# Designing an antibody Fv against ribosomal protein uL30

The target is large ribosomal subunit protein uL30, or possibly one domain of it: MWAVIRLRGNVNVRKEIKDTLEMLHLKRKFSCVLLPENDSYKGMLRKVKDYVTWGEVNEDILKKLFEKRGRIGRKRLSDNLDLIGVKSVDEVIKRFQNGEKLKDIGLRPFFGLTPPSKGFKKSIIRHYPKGELGYRGEKINELLERMI

The starting Fv, with each chain numbered sequentially: VH: QVQLTESGPGLVAPSQSLSITCTVSGFSSTLANDHWVRQPPGKGLEWLVVIYSGGGTEYNSALKSRLSISKDNSKSQVFLKMNSLQTDDTAMYYCARISYDFYWGQGTTLTVSS VL: DIELTQSPATLSVTPGDSVSLSCRASQSEDGPYHWYQQKSHESPRLLIKYTSELMSGIPSRFSGSGSGTDFTLSINSVETEDFGMYFCQQYFMSVWTFGGGTKLEIK

Folding the sequences together gives this model.
Amino acid sequence: MWAVIRLRGNVNVRKEIKDTLEMLHLKRKFSCVLLPENDSYKGMLRKVKDYVTWGEVNEDILKKLFEKRGRIGRKRLSDNLDLIGVKSVDEVIKRFQNGEKLKDIGLRPFFGLTPPSKGFKKSIIRHYPKGELGYRGEKINELLERMI
Amino acid sequence: QVQLTESGPGLVAPSQSLSITCTVSGFSSTLANDHWVRQPPGKGLEWLVVIYSGGGTEYNSALKSRLSISKDNSKSQVFLKMNSLQTDDTAMYYCARISYDFYWGQGTTLTVSS
Amino acid sequence: DIELTQSPATLSVTPGDSVSLSCRASQSEDGPYHWYQQKSHESPRLLIKYTSELMSGIPSRFSGSGSGTDFTLSINSVETEDFGMYFCQQYFMSVWTFGGGTKLEIK
Repeated sequence: MWAVIRLRGNVNVRKEIKDTLEMLHLKRKFSCVLLPENDSYKGMLRKVKDYVTWGEVNEDILKKLFEKRGRIGRKRLSDNLDLIGVKSVDEVIKRFQNGEKLKDIGLRPFFGLTPPSKGFKKSIIRHYPKGELGYRGEKINELLERMI
Repeated sequence: QVQLTESGPGLVAPSQSLSITCTVSGFSSTLANDHWVRQPPGKGLEWLVVIYSGGGTEYNSALKSRLSISKDNSKSQVFLKMNSLQTDDTAMYYCARISYDFYWGQGTTLTVSS
Repeated sequence: DIELTQSPATLSVTPGDSVSLSCRASQSEDGPYHWYQQKSHESPRLLIKYTSELMSGIPSRFSGSGSGTDFTLSINSVETEDFGMYFCQQYFMSVWTFGGGTKLEIK
């Protein structure tokens, strides 16, 4: 499962790239989405690679993301489990991992993150490992830890 | 403790097909990516294929026409199939699981001989 | 596709020598670079991830460096347990490429 974080804003973004970011629910800077690994999303990520960073999310970070940043409308998932009839955040994660879409579970299809604690370590206009953009493998989990 | 154990036929005749199973025990993660790597005797490592946690796949381009990978999450098993075996397919075959940590199996030997 | 060329193919040294193993990429690619050790009849062992991050339990005499297309594994004062094969690896979206390996052997 890829976690994808938008790192660059909307200034002078080509229409095709902007449309692809919107289809991914990456409308705002520091939005995060979770994508299954397939050829369609692979192609979309290549198209938007100059605006996002992504990698393979682990279970610990996935749990933190849902617990701290999961939303039902404007409300926190972890404080409002009754609104979607679930007993725990883990139940939501299991349904999502089984292929159910976040919107069909009752959640926002994206997560709003904060800027990373201590800032970015590298350029936000160059690709990993020289910069922050593009595919970073399991290092996505270290970045997410600082942004959740 | 995560352990990966490969099991396969050991010896196969040329032109036949290989089927190898990787069984993962100790810890199950639905977010792990699973790989196959082979090593001919006295030679280097050759990456063959990955299956992602979501079921997508990528293949070594030189071998893509002969390879397939699948998995059964309920049994914690990953399967490699290779068609049209030749003697130069003789190698140690490893499975590897990548999540947060990197796990390798001990390997299983395939010999392709008449 | 990226190709990784490791040099030398074989490196013969005396215990106590310091050595450097080279890994050169055919092009500058996004994605991490790792180093593996493989002793005779064993599975590969991850030594260094992300160019320079030493794995837990790996002796501090091992170090990694590099950028662009040129990467180096250094072993300060080789010990008898260090003899074996060394592979570099690059990966991008879980597609792996290995170098051909360097055999470190006793002189």

All structures and effects on binding here are computational predictions, not measurements.

Mutant 1. We begin with light-chain D30N and Y50E. D30 rests against target H127, while Y50 lies against target Y128 and K139 and hydrogen-bonds to E138. Together, the substitutions decrease predicted affinity, so the starting design remains the baseline. The binder shifts, with N30 meeting target Y128 and R136 and E50 sitting beside E138. Repulsion between those glutamates is a plausible cause, though neither substitution is tested alone.

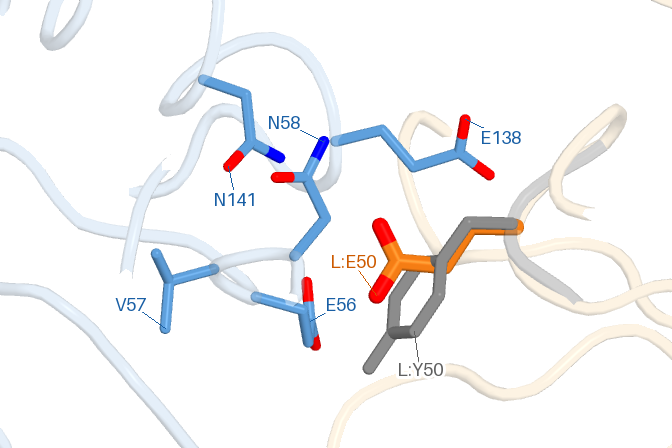
Light-chain Y50E, with the old binder overlaid on the new pose: old side chain in gray, new in orange, and target residues including E56 and E138 in blue. Dashes in these pictures mark polar contacts in a single prediction; some don't hold up in repeat predictions, and the text doesn't count them.

Mutant 2. Next come heavy-chain L31M and light-chain M93I. L31 touches target N58, E59 and L62. M93 nestles among target W2, K42, W54 and Y135. It would seem that the pair leaves predicted affinity far lower. No reliable pose emerges. Branched isoleucine may fit the aromatic cluster less well than flexible methionine, but L31M could also be responsible.

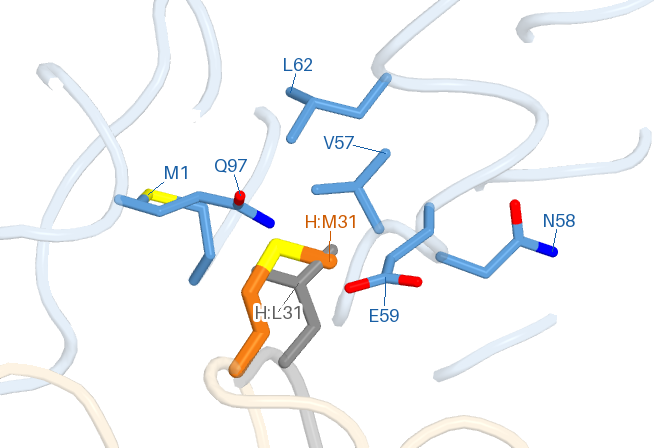
Heavy-chain L31M, with target N58, E59 and L62.

Mutant 3. This one combines heavy-chain S53K and I98R. S53 hydrogen-bonds to the backbone of target M1, and I98 only grazes target E138. The mutant's predicted affinity is lower than the baseline's. R98 forms salt bridges with target E56 and E138, but K53 finds no lasting partner. Light-chain S94 also loses its hydrogen bond to E56, and light-chain Y50 its contact with target Y128. The new bridges may cost more than they add.

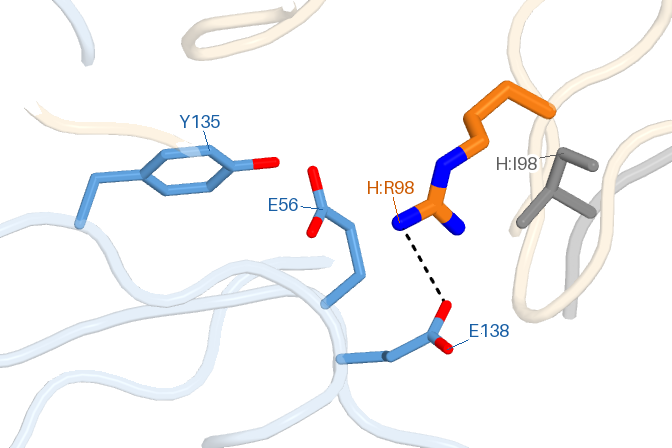
Heavy-chain I98R, with target E56, Y135 and E138.

Mutant 4. Heavy-chain G56D replaces a CDR-H2 glycine that brushes target E37. Carrying it, the binder is predicted to bind far worse than the baseline. Its placement becomes uncertain. Target E37 and D39 make this an acidic neighborhood that probably repels aspartate, and the loop may also need glycine's flexibility.

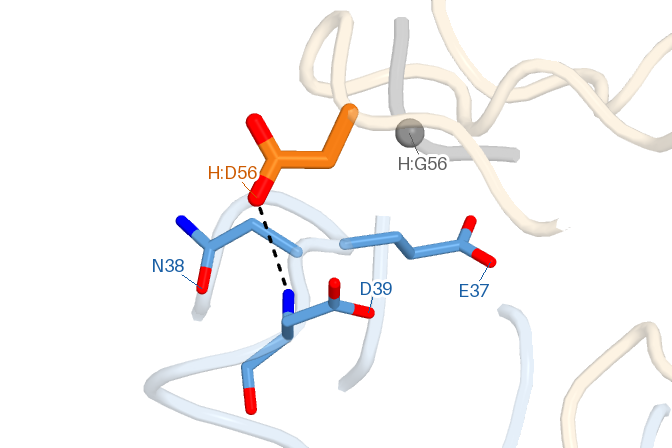
Heavy-chain G56D, with target E37, N38 and D39.

Mutant 5. Light-chain Y50Q swaps out the tyrosine that contacts target Y128, E138 and K139. If I had to sum up the prediction, it'd be "much worse." The complex has no dependable arrangement. Glutamine can hydrogen-bond and carries no charge, so the missing ring looks like the problem.

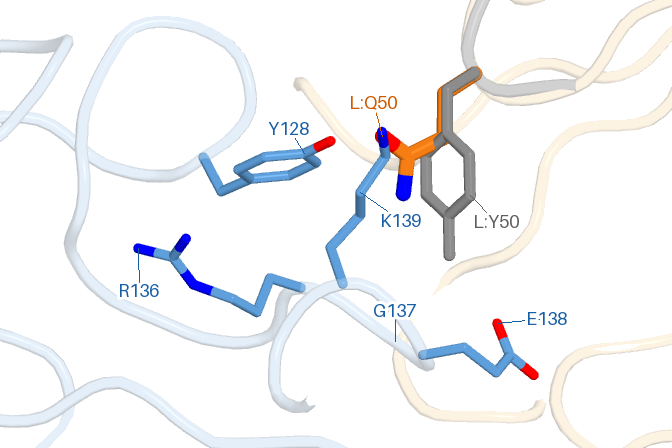
Light-chain Y50Q overlaid on the earlier pose, with target Y128, E138 and K139.

Mutant 6. Light-chain Y50I puts an aliphatic side chain in that same spot beside target Y128, E138 and K139. The short version: binding is predicted to be far weaker. Again the pose is unresolved. Hydrophobicity alone appears insufficient where tyrosine offers both a flat face and a hydroxyl.

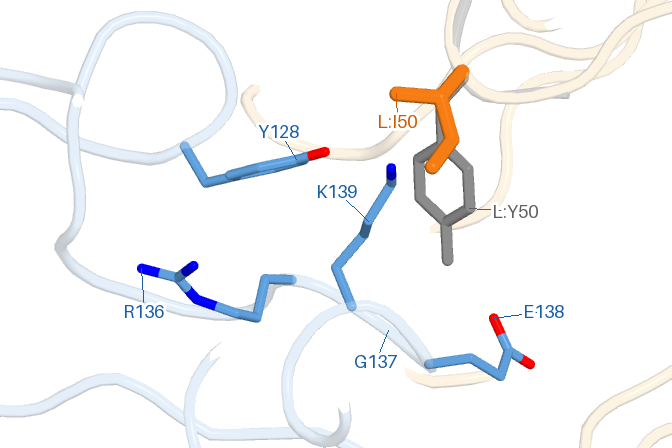
Light-chain Y50I overlaid on the earlier pose, with target Y128, E138 and K139.

Mutant 7. Heavy-chain E58R comes with light-chain F92L. E58 forms a salt bridge with target K42, though it also sits near target D39. F92 leans on target Y135. These substitutions sharply decrease predicted affinity. The model cannot place the binder with confidence. Arginine would face a like charge in K42, and leucine gives up an aromatic contact, so either could be at fault.

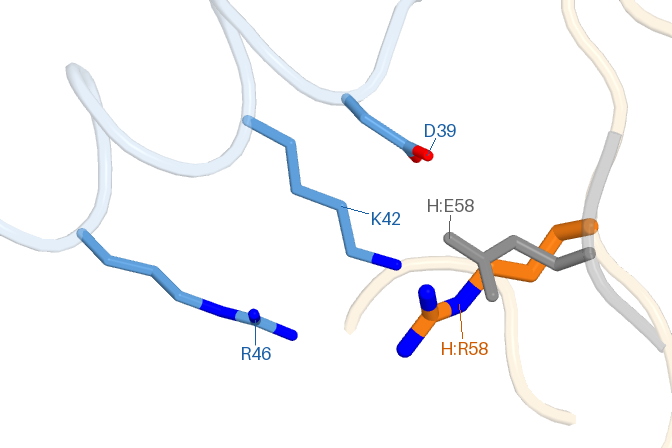
Heavy-chain E58R overlaid on the earlier pose, with target D39, K42 and R46.

Mutant 8. Here we have heavy-chain F27L and light-chain G31P. F27 has no consistent contact with the target, while G31 skims target Y128, P129 and Y135. Predicted affinity appears to end up much lower. No convincing pose is found. Proline might distort CDR-L1, or F27 might support CDR-H1 from within, but the contacts don't settle it.

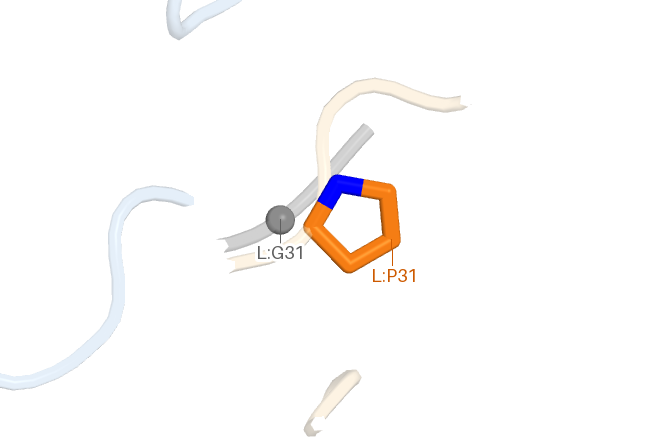
Light-chain G31P, with no target residue near enough to draw.

Mutant 9. Heavy-chain S99A is paired with light-chain E53W. S99 lightly touches target E138, and E53 makes a salt bridge with target K139, close to target E142. Compared with the baseline, this mutant's computed affinity is far lower. Its position on the target is unclear. Trading the salt bridge for a bulky ring is the more obvious suspect, although S99A may contribute.

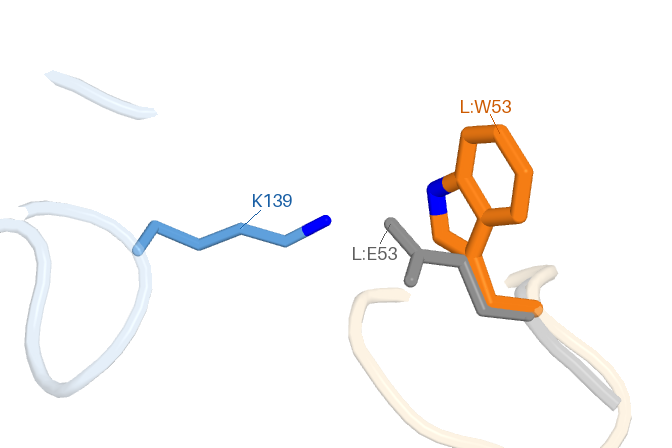
Light-chain E53W overlaid on the earlier pose, with target K139.

Mutant 10. Now come heavy-chain N33R and E58D. N33 makes only glancing contact with target E37 and E56, while E58 pairs with target K42 near D39. With both, the binder is predicted to bind better, and it becomes the baseline. R33 forms a salt bridge with E37 and lies against E56. D58 keeps the K42 bridge without crowding D39, and the heavy-chain T57 backbone gains hydrogen bonds to D39 and K42. Some heavy-chain L31 and light-chain Y50 contacts lapse. Better charge matching probably outweighs that, though the credit can't be split.

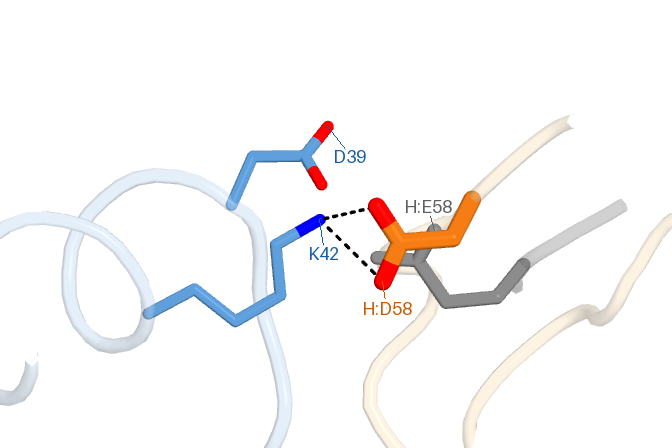
Heavy-chain E58D, with target D39 and K42.

Mutant 11. Heavy-chain T57N alters the residue whose backbone now hydrogen-bonds to target D39 and K42. In a word, the prediction is "worse," so the baseline stands. N57 holds no stable contact with the target. Since the lost bonds came from the backbone, threonine's branched side chain probably helps by keeping it in position.

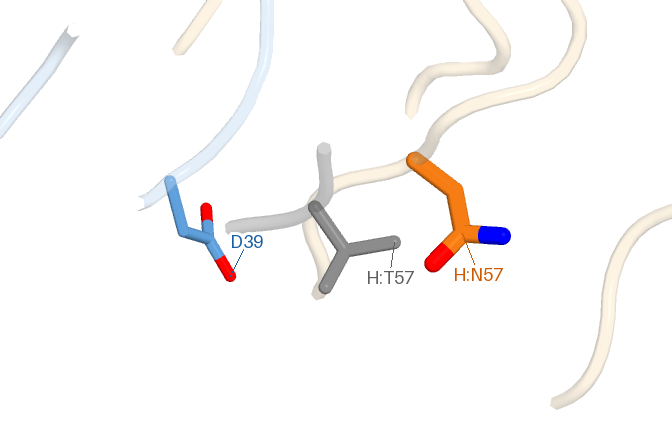
Heavy-chain T57N, with target D39.

Mutant 12. This mutant carries heavy-chain G54R and D58V. G54 sits at the edge of target E37 and N38, and D58 pairs with target K42. In brief: binding is expected to be much worse. R54 reaches target M1, F96 and Q97, but V58 merely grazes D39. The K42 bridge disappears, as do heavy-chain R33's bridge and G56's backbone bond to target E37. New CDR-H1 contacts apparently cannot compensate.

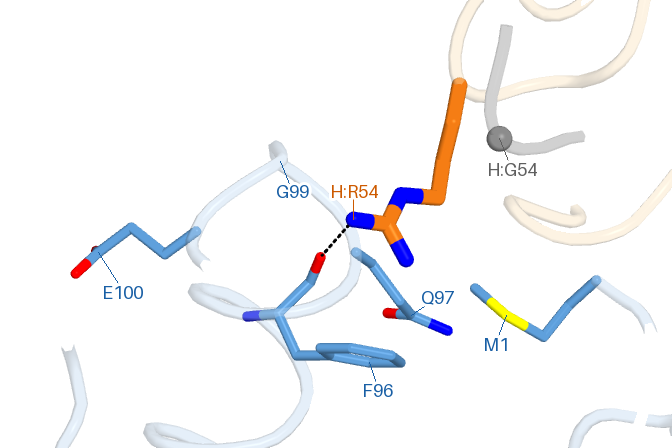
Heavy-chain G54R, with the old binder overlaid on the new pose, and target M1, F96 and Q97.

Mutant 13. Heavy-chain R33P and D58E change the residues that form salt bridges with target E37 and K42, respectively. The pair greatly decreases predicted affinity. E58 still reaches K42 but is close to target D39 again, and P33 hardly meets E37. Backbone bonds from heavy-chain G56 to E37 and T57 to D39 also go. Both poorer charge matching and proline's rigidity may play a part.

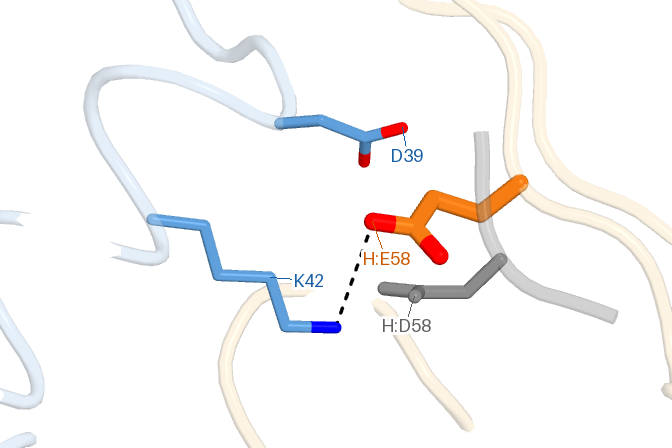
Heavy-chain D58E, with target D39 and K42.

Mutant 14. Light-chain D30G removes the side chain resting on target H127. It would seem to leave predicted affinity higher, and this is the new baseline. G30 only brushes target Y128, and the other changes are far away. Heavy-chain T30 gains hydrogen bonds to target E59 and Q97, and heavy-chain L31 regains target N58, while heavy-chain R33 and G56 lose their bonds to E37. Glycine may let the Fv settle differently, but local contacts don't explain the gain.

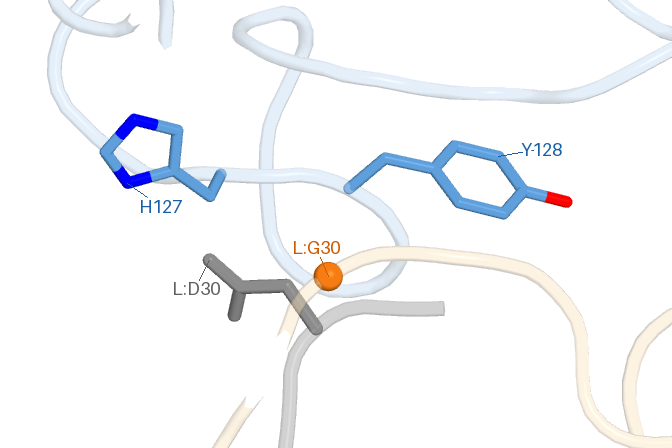
Light-chain D30G, with target H127 and Y128.

Mutant 15. Heavy-chain Y100G joins light-chain Y91E. Y100 has no persistent target contact, while Y91 touches target Y135 and hydrogen-bonds to target E138. Predicted affinity is higher than the baseline's, so both are carried forward. The G100 backbone now bonds to E138, and E91 lies against Y135 and hydrogen-bonds to it. Light-chain G31 and P32 engage target Y128, with P32 also meeting R136, although light-chain Y50 loses its bond to the E138 side chain. Shedding bulky rings may allow a closer fit, but neither substitution is isolated.

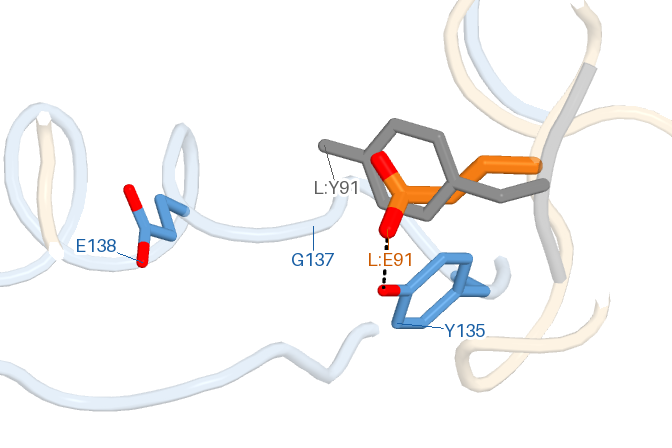
Light-chain Y91E, with target Y135, G137 and E138.

Mutant 16. Next are heavy-chain L31V and light-chain Y50F. L31 lies along target V57, N58 and E59. Y50 contacts target Y128 and K139 and hydrogen-bonds to the E138 backbone. Carrying these, the binder is expected to bind worse than the baseline. V31 no longer reaches V57. F50 stays against E138 and K139 but loses Y128 and the hydrogen bond. Either the shorter side chain or the missing hydroxyl could account for the drop.

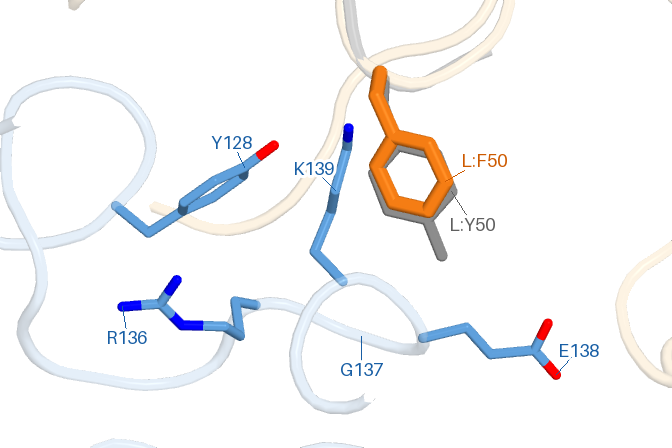
Light-chain Y50F, with target Y128, E138 and K139.

Mutant 17. Light-chain G30E adds an acidic side chain where glycine just reaches target Y128. If I had to pick a word for the prediction, it'd be "neutral," and the baseline keeps G30. E30 forms a salt bridge with target K49 and hydrogen-bonds to H127, while light-chain P32 loses target R136. These changes may cancel out. Since glutamate is tolerated, the earlier gain from D30G probably wasn't just a matter of removing charge.

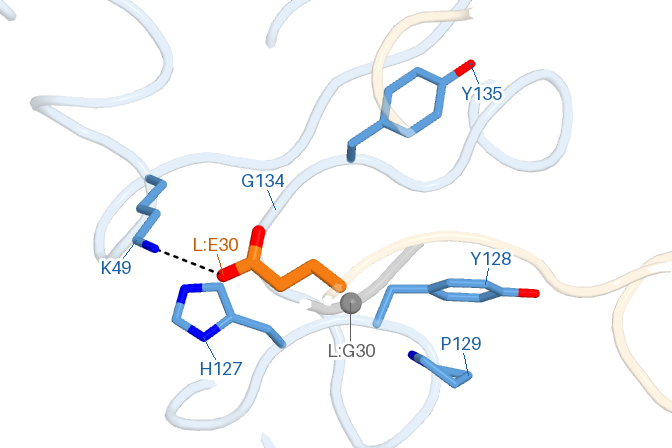
Light-chain G30E, with target K49, H127 and Y128.

The best design is mutant 15, with heavy-chain N33R, E58D and Y100G and light-chain D30G and Y91E. It has a confidently modelled interface and is predicted to bind far better than the starting design: VH: QVQLTESGPGLVAPSQSLSITCTVSGFSSTLARDHWVRQPPGKGLEWLVVIYSGGGTDYNSALKSRLSISKDNSKSQVFLKMNSLQTDDTAMYYCARISGDFYWGQGTTLTVSS VL: DIELTQSPATLSVTPGDSVSLSCRASQSEGGPYHWYQQKSHESPRLLIKYTSELMSGIPSRFSGSGSGTDFTLSINSVETEDFGMYFCQQEFMSVWTFGGGTKLEIK

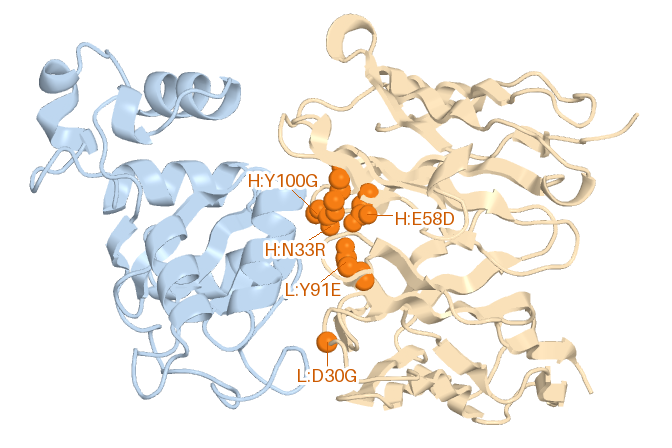
The final complex, with the target in pale blue, the binder in pale orange and side chains that differ from the start as orange spheres.

So what does uL30 want from a binder? The predictions favor tyrosine at light-chain 50, with its ring against target Y128 and K139 and a hydrogen bond to the E138 backbone. They also favor keeping light-chain F92 and M93 against target W54 and Y135, and heavy-chain L31 along target V57 to E59, though these were only changed in pairs.

For charge, the best design uses acids at heavy-chain 58 and light-chain 53, facing target K42 and K139, and at light-chain 91, bonding to target Y135. Heavy-chain R33 supplies a positive charge, ending up against target E56 and paired with E138. Backbone fit seems to matter too, with threonine preferred at heavy-chain 57 and glycine at heavy-chain 56 and 100 and light-chain 31. Light-chain 30 accepts glycine or glutamate.

The predictions argue against replacing light-chain Y50, placing an acid at heavy-chain 56, and, more tentatively, removing the acid at heavy-chain 58 or introducing proline at heavy-chain 33 or light-chain 31. A new salt bridge is no guarantee of better predicted binding when existing contacts are lost along the way.